Q: What are we starting from?

Target, a DUF2059 domain-containing protein from Flavobacterium: MKKIFSIVLIVFSVFTYSQNNTNTKKEKIKQLVVLTGSGNLGVSIADNMIEIFKKNAPNIEDQFWNEFKKEIKPDDLVNLVVPIYDKHFTESEIDDLIKFYNTPVGKKMISKLPEIMQESMEVGQRWGEEIGEKALKKLKEKGLLEE

Starting 65-residue minibinder: SAIIEIIFALFQYLFRKMLRKLRRELKEAGGDKKKKKKLRKEIKKVKKSMKGIDAYYPVLQAAEV

In silico complex, binder last:
Amino acid sequence: MKKIFSIVLIVFSVFTYSQNNTNTKKEKIKQLVVLTGSGNLGVSIADNMIEIFKKNAPNIEDQFWNEFKKEIKPDDLVNLVVPIYDKHFTESEIDDLIKFYNTPVGKKMISKLPEIMQESMEVGQRWGEEIGEKALKKLKEKGLLEE
Amino acid sequence: SAIIEIIFALFQYLFRKMLRKLRRELKEAGGDKKKKKKLRKEIKKVKKSMKGIDAYYPVLQAAEV
């Protein structure tokens, strides 16, 4: 987690020895990210996290969440990841990924990913609640819980 | 995916900002016991939400291709 967040927070738009195809590579990366539906999936994940907040902290105003949600746009998420993919993949690898997602199993992965992610978030929430309850119980037994 | 990482980073930032605000309001409530009790309850709820989201993260990473 810390290494991953550090990498994301240190965003490099690096143009070292870019060929004339640098804009073409970035266009292909946009095509790839759009093809997978990742921008829309990101919005769906954010909506689920908002619901977790609402469930646990209901006194936070719905107006805040409504305004917050409006600022999470698929195209913005797509554009944010383009330089990240550009840094870590060659154009040929981007082409290979586009080719993969146009195969039958690639298309199935795209179509099923929203359901898989939704089910995974529900599993993670239940697991997180279980771990949290266990940790609180252990702290109580040891007299370390403040409240 | 990088998008999932960005979403988690956004919500972590939001949690920290909300906790900071609630803790400041708790300090500023002075002797108002009813307001302080309400604010402590709110802080506890925000912490619970943060803990739930942190536990989510490894499962989502494992579910990705």

How does the binder sit?

A: Its two helices lie against a mostly helical, hydrophobic site. Helix 1 presents I3, I7, F11, L14 and M18 to target residues including M49, F53, F68 and L77. Helix 2 runs from the target's N59 past F53 to M117. All structures here are models, and every effect on binding is computed from them rather than measured.

Q: What does E5M/S49N do?

A: The binder's E5 has no stable contact, while S49 rests on the target's F53. The mutant is predicted to bind worse, and its placement is uncertain. Asparagine may crowd F53, but the two substitutions cannot be separated. The starting design remains the parent sequence.

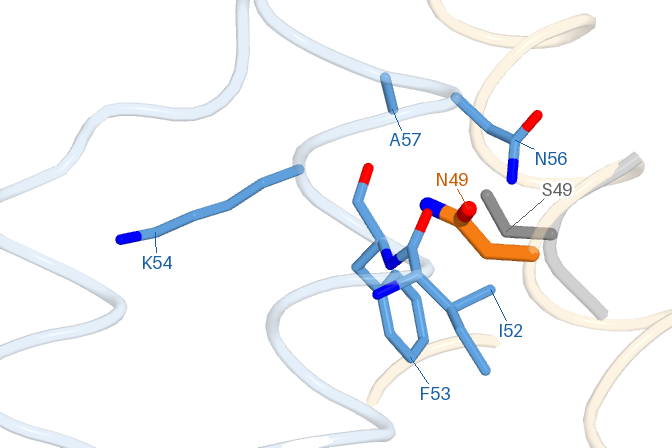
S49N overlaid on the parent's pose near target I52, F53 and N56, with the old side chain gray, the new one orange and target residues blue. Each close-up shows one of several predicted models, with close polar atoms joined by dashes; the description keeps to bonds found in a majority of the models.

Q: And I7Q/P58R?

A: I7 nestles among the target's G42, A46, M49 and L77; P58 makes no lasting contact. Computed binding goes down, with no reliable pose, so the pair is dropped. A polar amide in that greasy patch is the likelier cause, though it isn't isolated.

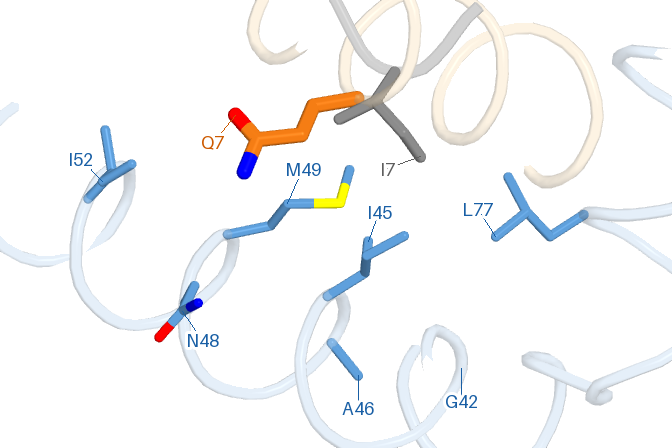
I7Q among target G42, A46, M49 and L77.

Q: L19 has no steady hold on the target. What about L19K?

A: It is predicted to be tolerated, with no gain. Lysine finds no partner either, which probably explains the indifference. The parent sequence stands.

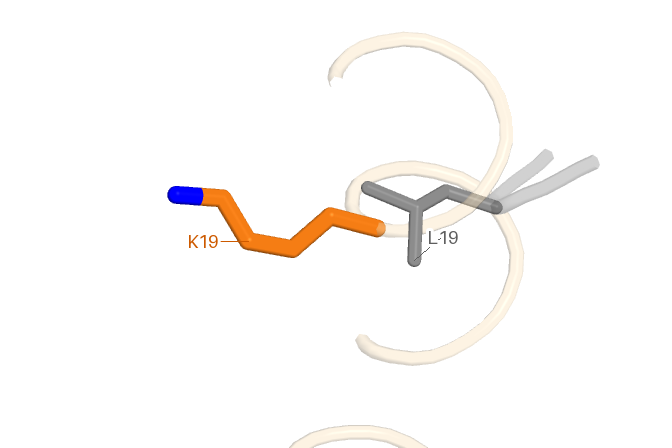
L19K, with no target residue near enough to draw.

Q: K44 also lacks a regular partner. How does K44R fare?

A: Computed binding is essentially unchanged. Arginine keeps the positive charge and forms no stable contact, so lysine stays.

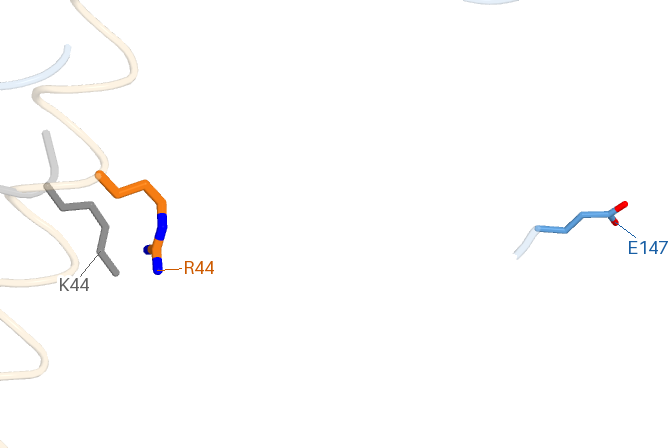
K44R with target E147.

Q: K45 leans on the target's N56. What happens with K45N?

A: This is predicted to strengthen binding, and it enters the parent sequence. N45 touches both N56 and A57 of the target, although the binder's F15 loses F53. A short, neutral amide may fit this polar edge better than a long lysine.

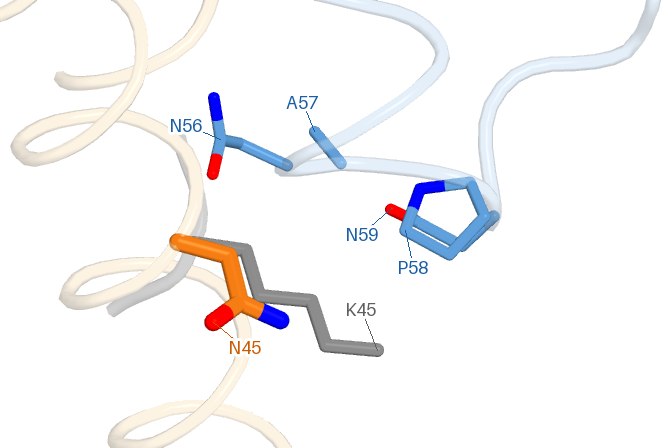
K45N beside target N56, A57, P58 and N59.

Q: How about S49T, where serine meets the target's F53?

A: It is computed to be unfavorable and is discarded. Threonine touches the target's I52 and N56 instead of F53. Elsewhere, the binder's L10, M18 and N45 lose the target's I72, W65 and A57, respectively. The branched side chain may nudge the binder out of place.

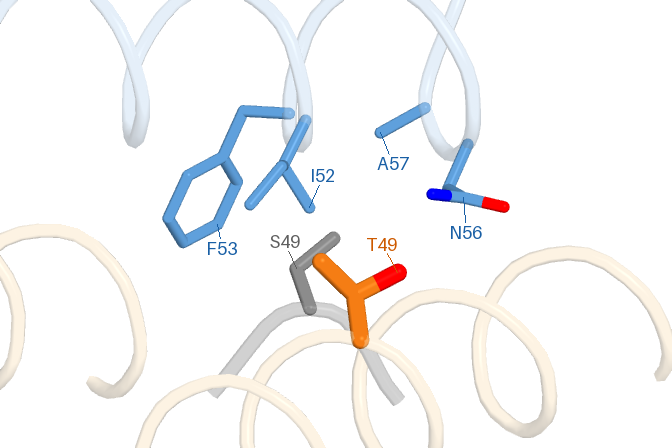
S49T near target I52, F53, N56 and A57.

Q: And S49A, at that same contact with F53?

A: Alanine is predicted to be advantageous and is carried forward. It keeps F53, though the binder's N45 lets go of the target's N56. A small methyl group plausibly suits a tight spot against an aromatic ring better than either serine's hydroxyl or threonine's branch.

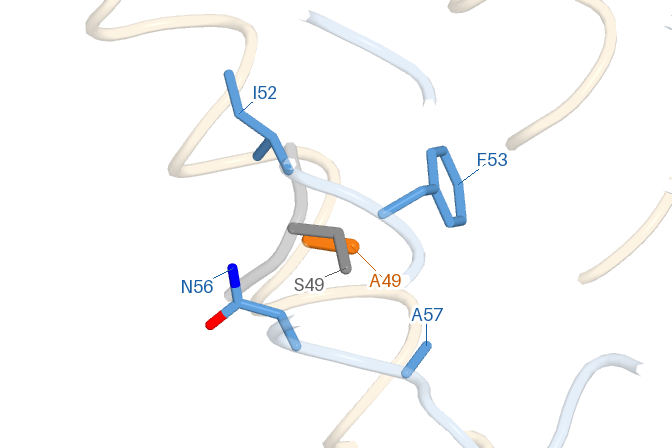
S49A near target I52, F53, N56 and A57.

Q: What does Y13W/M18F do?

A: Y13 has no stable contact, whereas M18 sits among the target's F53, I60, F64 and W65. The mutant is predicted to bind better and becomes the parent sequence. F18 keeps those neighbors, W13 gains none, and the binder's E42 regains a hydrogen bond to the target's N59. A phenyl ring probably fills this aromatic pocket well, but neither substitution appears alone.

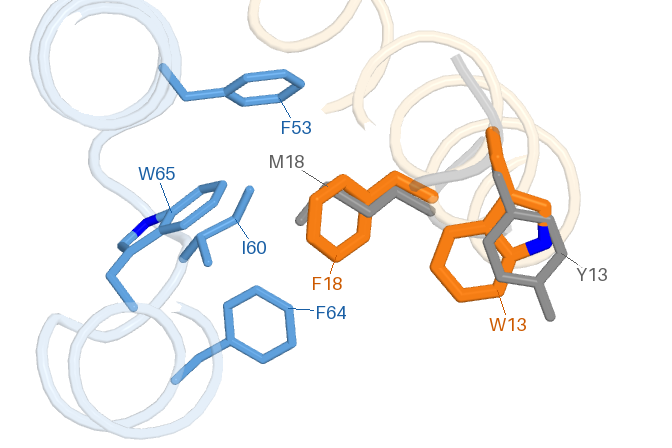
M18F and Y13W, with target F53, I60, F64 and W65.

Q: F8 only grazes the target's M49. What about F8S?

A: It is predicted to be severely damaging, so phenylalanine stays. Serine makes no steady contact, but losing so faint a touch doesn't explain the size of the effect. Perhaps the ring supports the binder's own fold.

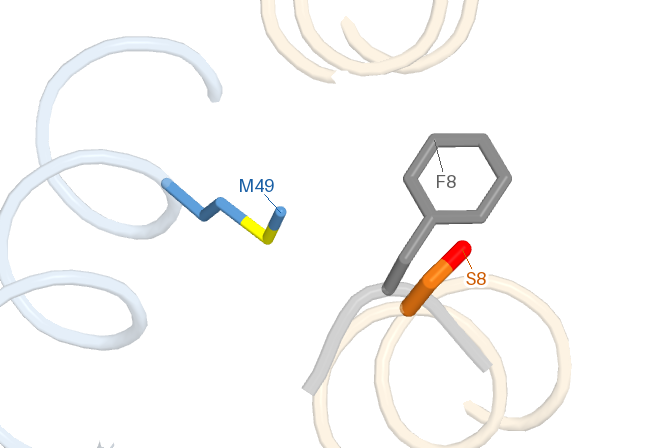
F8S near target M49.

Q: How does K41R/I53V compare?

A: K41 has no regular partner, and the binder's I53 lies against the target's M49, I52 and F53. The pair is computed to be neutral and isn't kept. Valine holds the same neighbors, and R41 finds none. The binder's M50 picks up the target's F53 while E42 loses its hydrogen bond, changes that may offset each other.

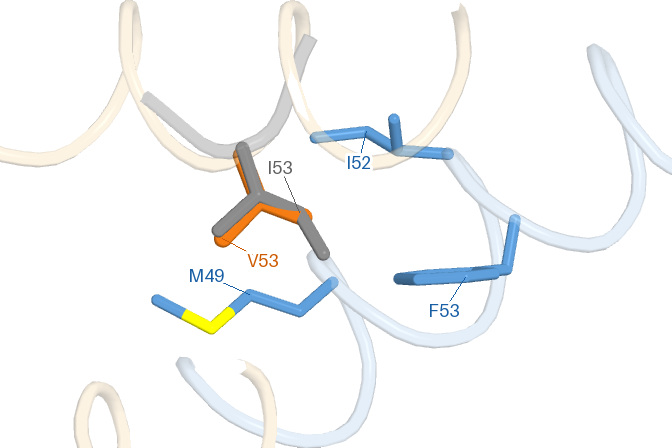
I53V against target M49, I52 and F53.

Q: What about I3T/L14A/E42V/L60I?

A: All four positions touch the target: I3 at S38, L77 and V81; L14 at F64, W65 and F68; E42 at N59, with a hydrogen bond; and L60 at I45 and M117. Computed binding goes down sharply, the pose becomes unreliable, and the set is rejected. Shrinking I3 and L14 probably removes valuable hydrophobic packing, though no one substitution can be blamed.

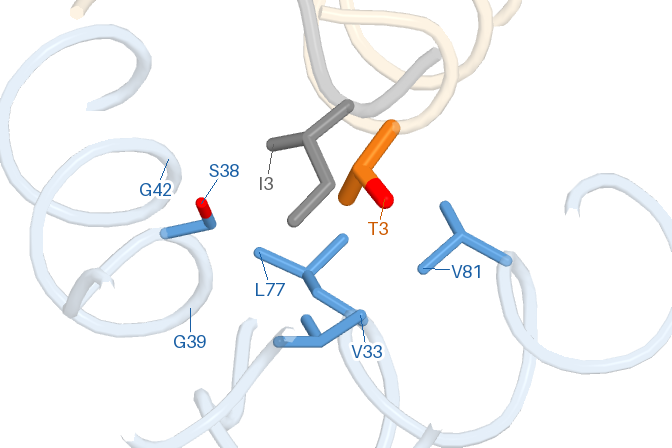
I3T overlaid on the parent's pose near target S38, L77 and V81.

Q: And I53V alone, facing the target's M49, I52 and F53?

A: It is predicted to be tolerated, without improving on the parent sequence, which keeps isoleucine. Valine preserves those contacts, and the binder's M50 again reaches the target's F53. Either branched hydrophobic residue seems adequate.

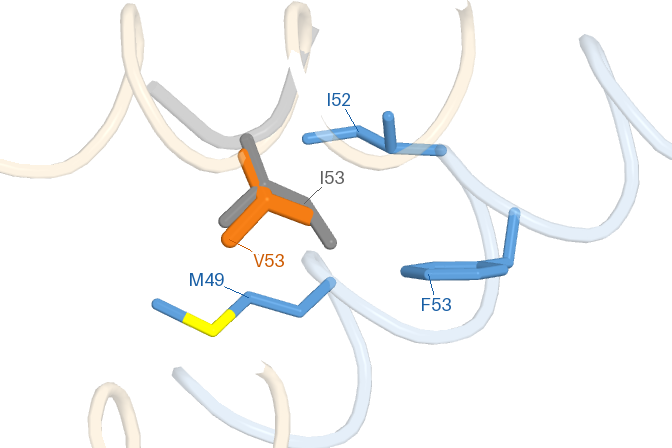
I53V on its own, with target M49, I52 and F53.

Q: What does E5D/E25K/G52E/V59G do?

A: E5 and E25 have no stable contacts. The binder's G52 brushes the target's I52, and V59 rests on the target's S120 and M121. The combination is computed to be favorable, and all four join the parent sequence.

E52 now lies against the target's I52, forms a salt bridge with K55 and hydrogen-bonds to N56. A49 also reaches N56. D5 and K25 have no steady partners, and G59 only skims M121. The binder's E42 loses its hydrogen bond, and Y56 loses the target's M49. Glutamate's new polar contacts are the most plausible source of the gain, but it isn't isolated.

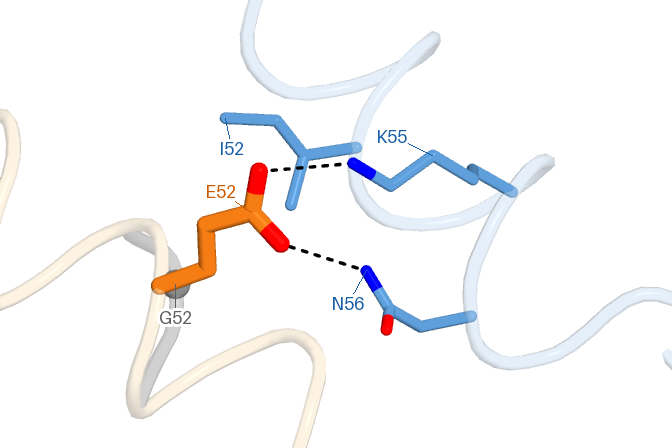
G52E with target I52, K55 and N56.

Q: Neither K51 nor V65 steadily touches the target in this parent sequence. What about K51R/V65Q?

A: Computed binding stays about level, and the pair is left out. Neither new side chain engages the target, which probably explains why.

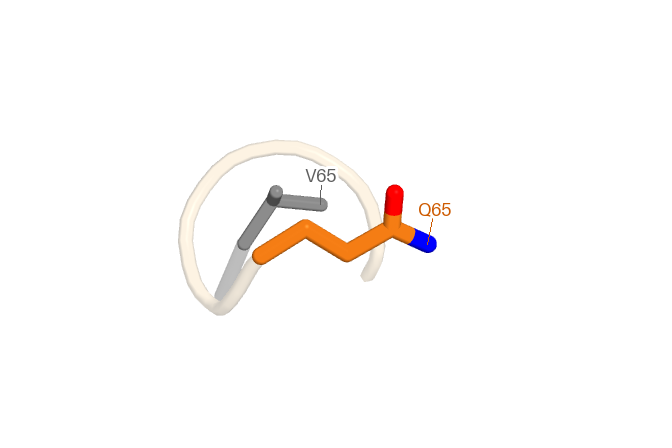
V65Q, with no target residue close enough to show.

Q: How does L14F/A49V fare?

A: L14 meets the target's F64, W65 and F68, and A49 meets its F53 and N56. The pair is predicted to weaken binding greatly, leaving no dependable pose, and is set aside. Both substitutions add bulk and either could clash; valine is branched like the threonine seen earlier at position 49.

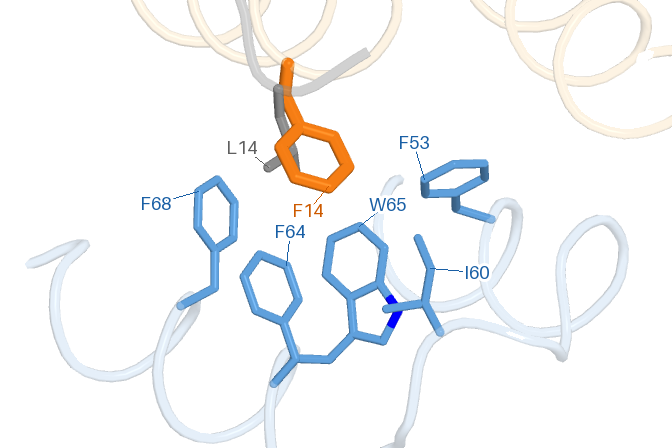
L14F near target F53, I60, F64, W65 and F68.

Q: And F11E/E52D?

A: F11 is surrounded by the target's A46, M49, I50, F53 and F68. E52 touches the target's I52 and bonds with K55 and N56. The mutant is predicted to bind far worse, cannot be placed reliably, and isn't kept. Burying a charge in F11's hydrophobic pocket is probably costly, and the shorter aspartate may also miss its partners.

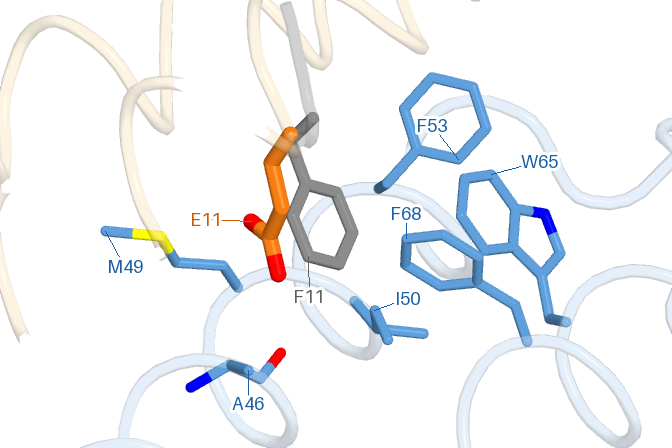
F11E among target A46, M49, I50, F53 and F68.

Q: Which design comes out best overall?

A: The one carrying E5D/Y13W/M18F/E25K/K45N/S49A/G52E/V59G. It is predicted to bind far better than the start, with a confidently modelled interface.

Its sequence: SAIIDIIFALFQWLFRKFLRKLRRKLKEAGGDKKKKKKLRKEIKNVKKAMKEIDAYYPGLQAAEV

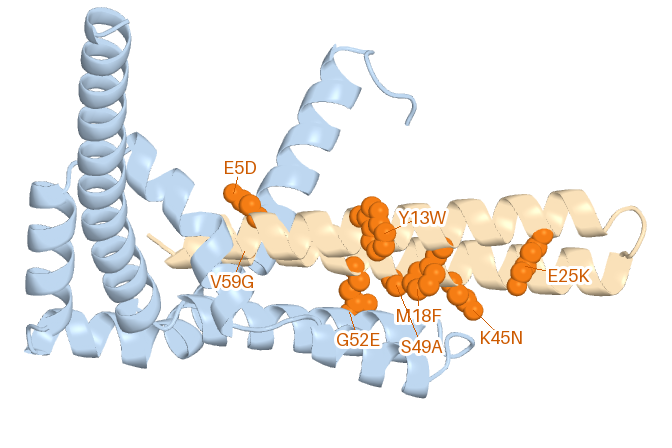
The final complex, with the target pale blue, the binder pale orange and side chains that differ from the start as orange spheres.

Q: What does this target want from a binder?

A: The predictions favor a continuous hydrophobic face on helix 1: aliphatic I3, I7 and L14, with aromatic F11 and F18 around the target's F53. F8 is worth keeping despite its minimal contact.

On helix 2, they favor asparagine at 45 by the target's A57, a small alanine at 49, and isoleucine or valine at 53. Glutamate at 52 appears well suited to the target's K55 and N56, while the binder's Y56 and L60 cover the target's M121 and M117.

They disfavor branching at 49 and, judging from combined substitutions, polar or charged residues at 3, 7 and 11 and size changes at 14. The swaps at 19, 41, 44, 51 and 65, where the binder has no steady contact, offer no predicted gain.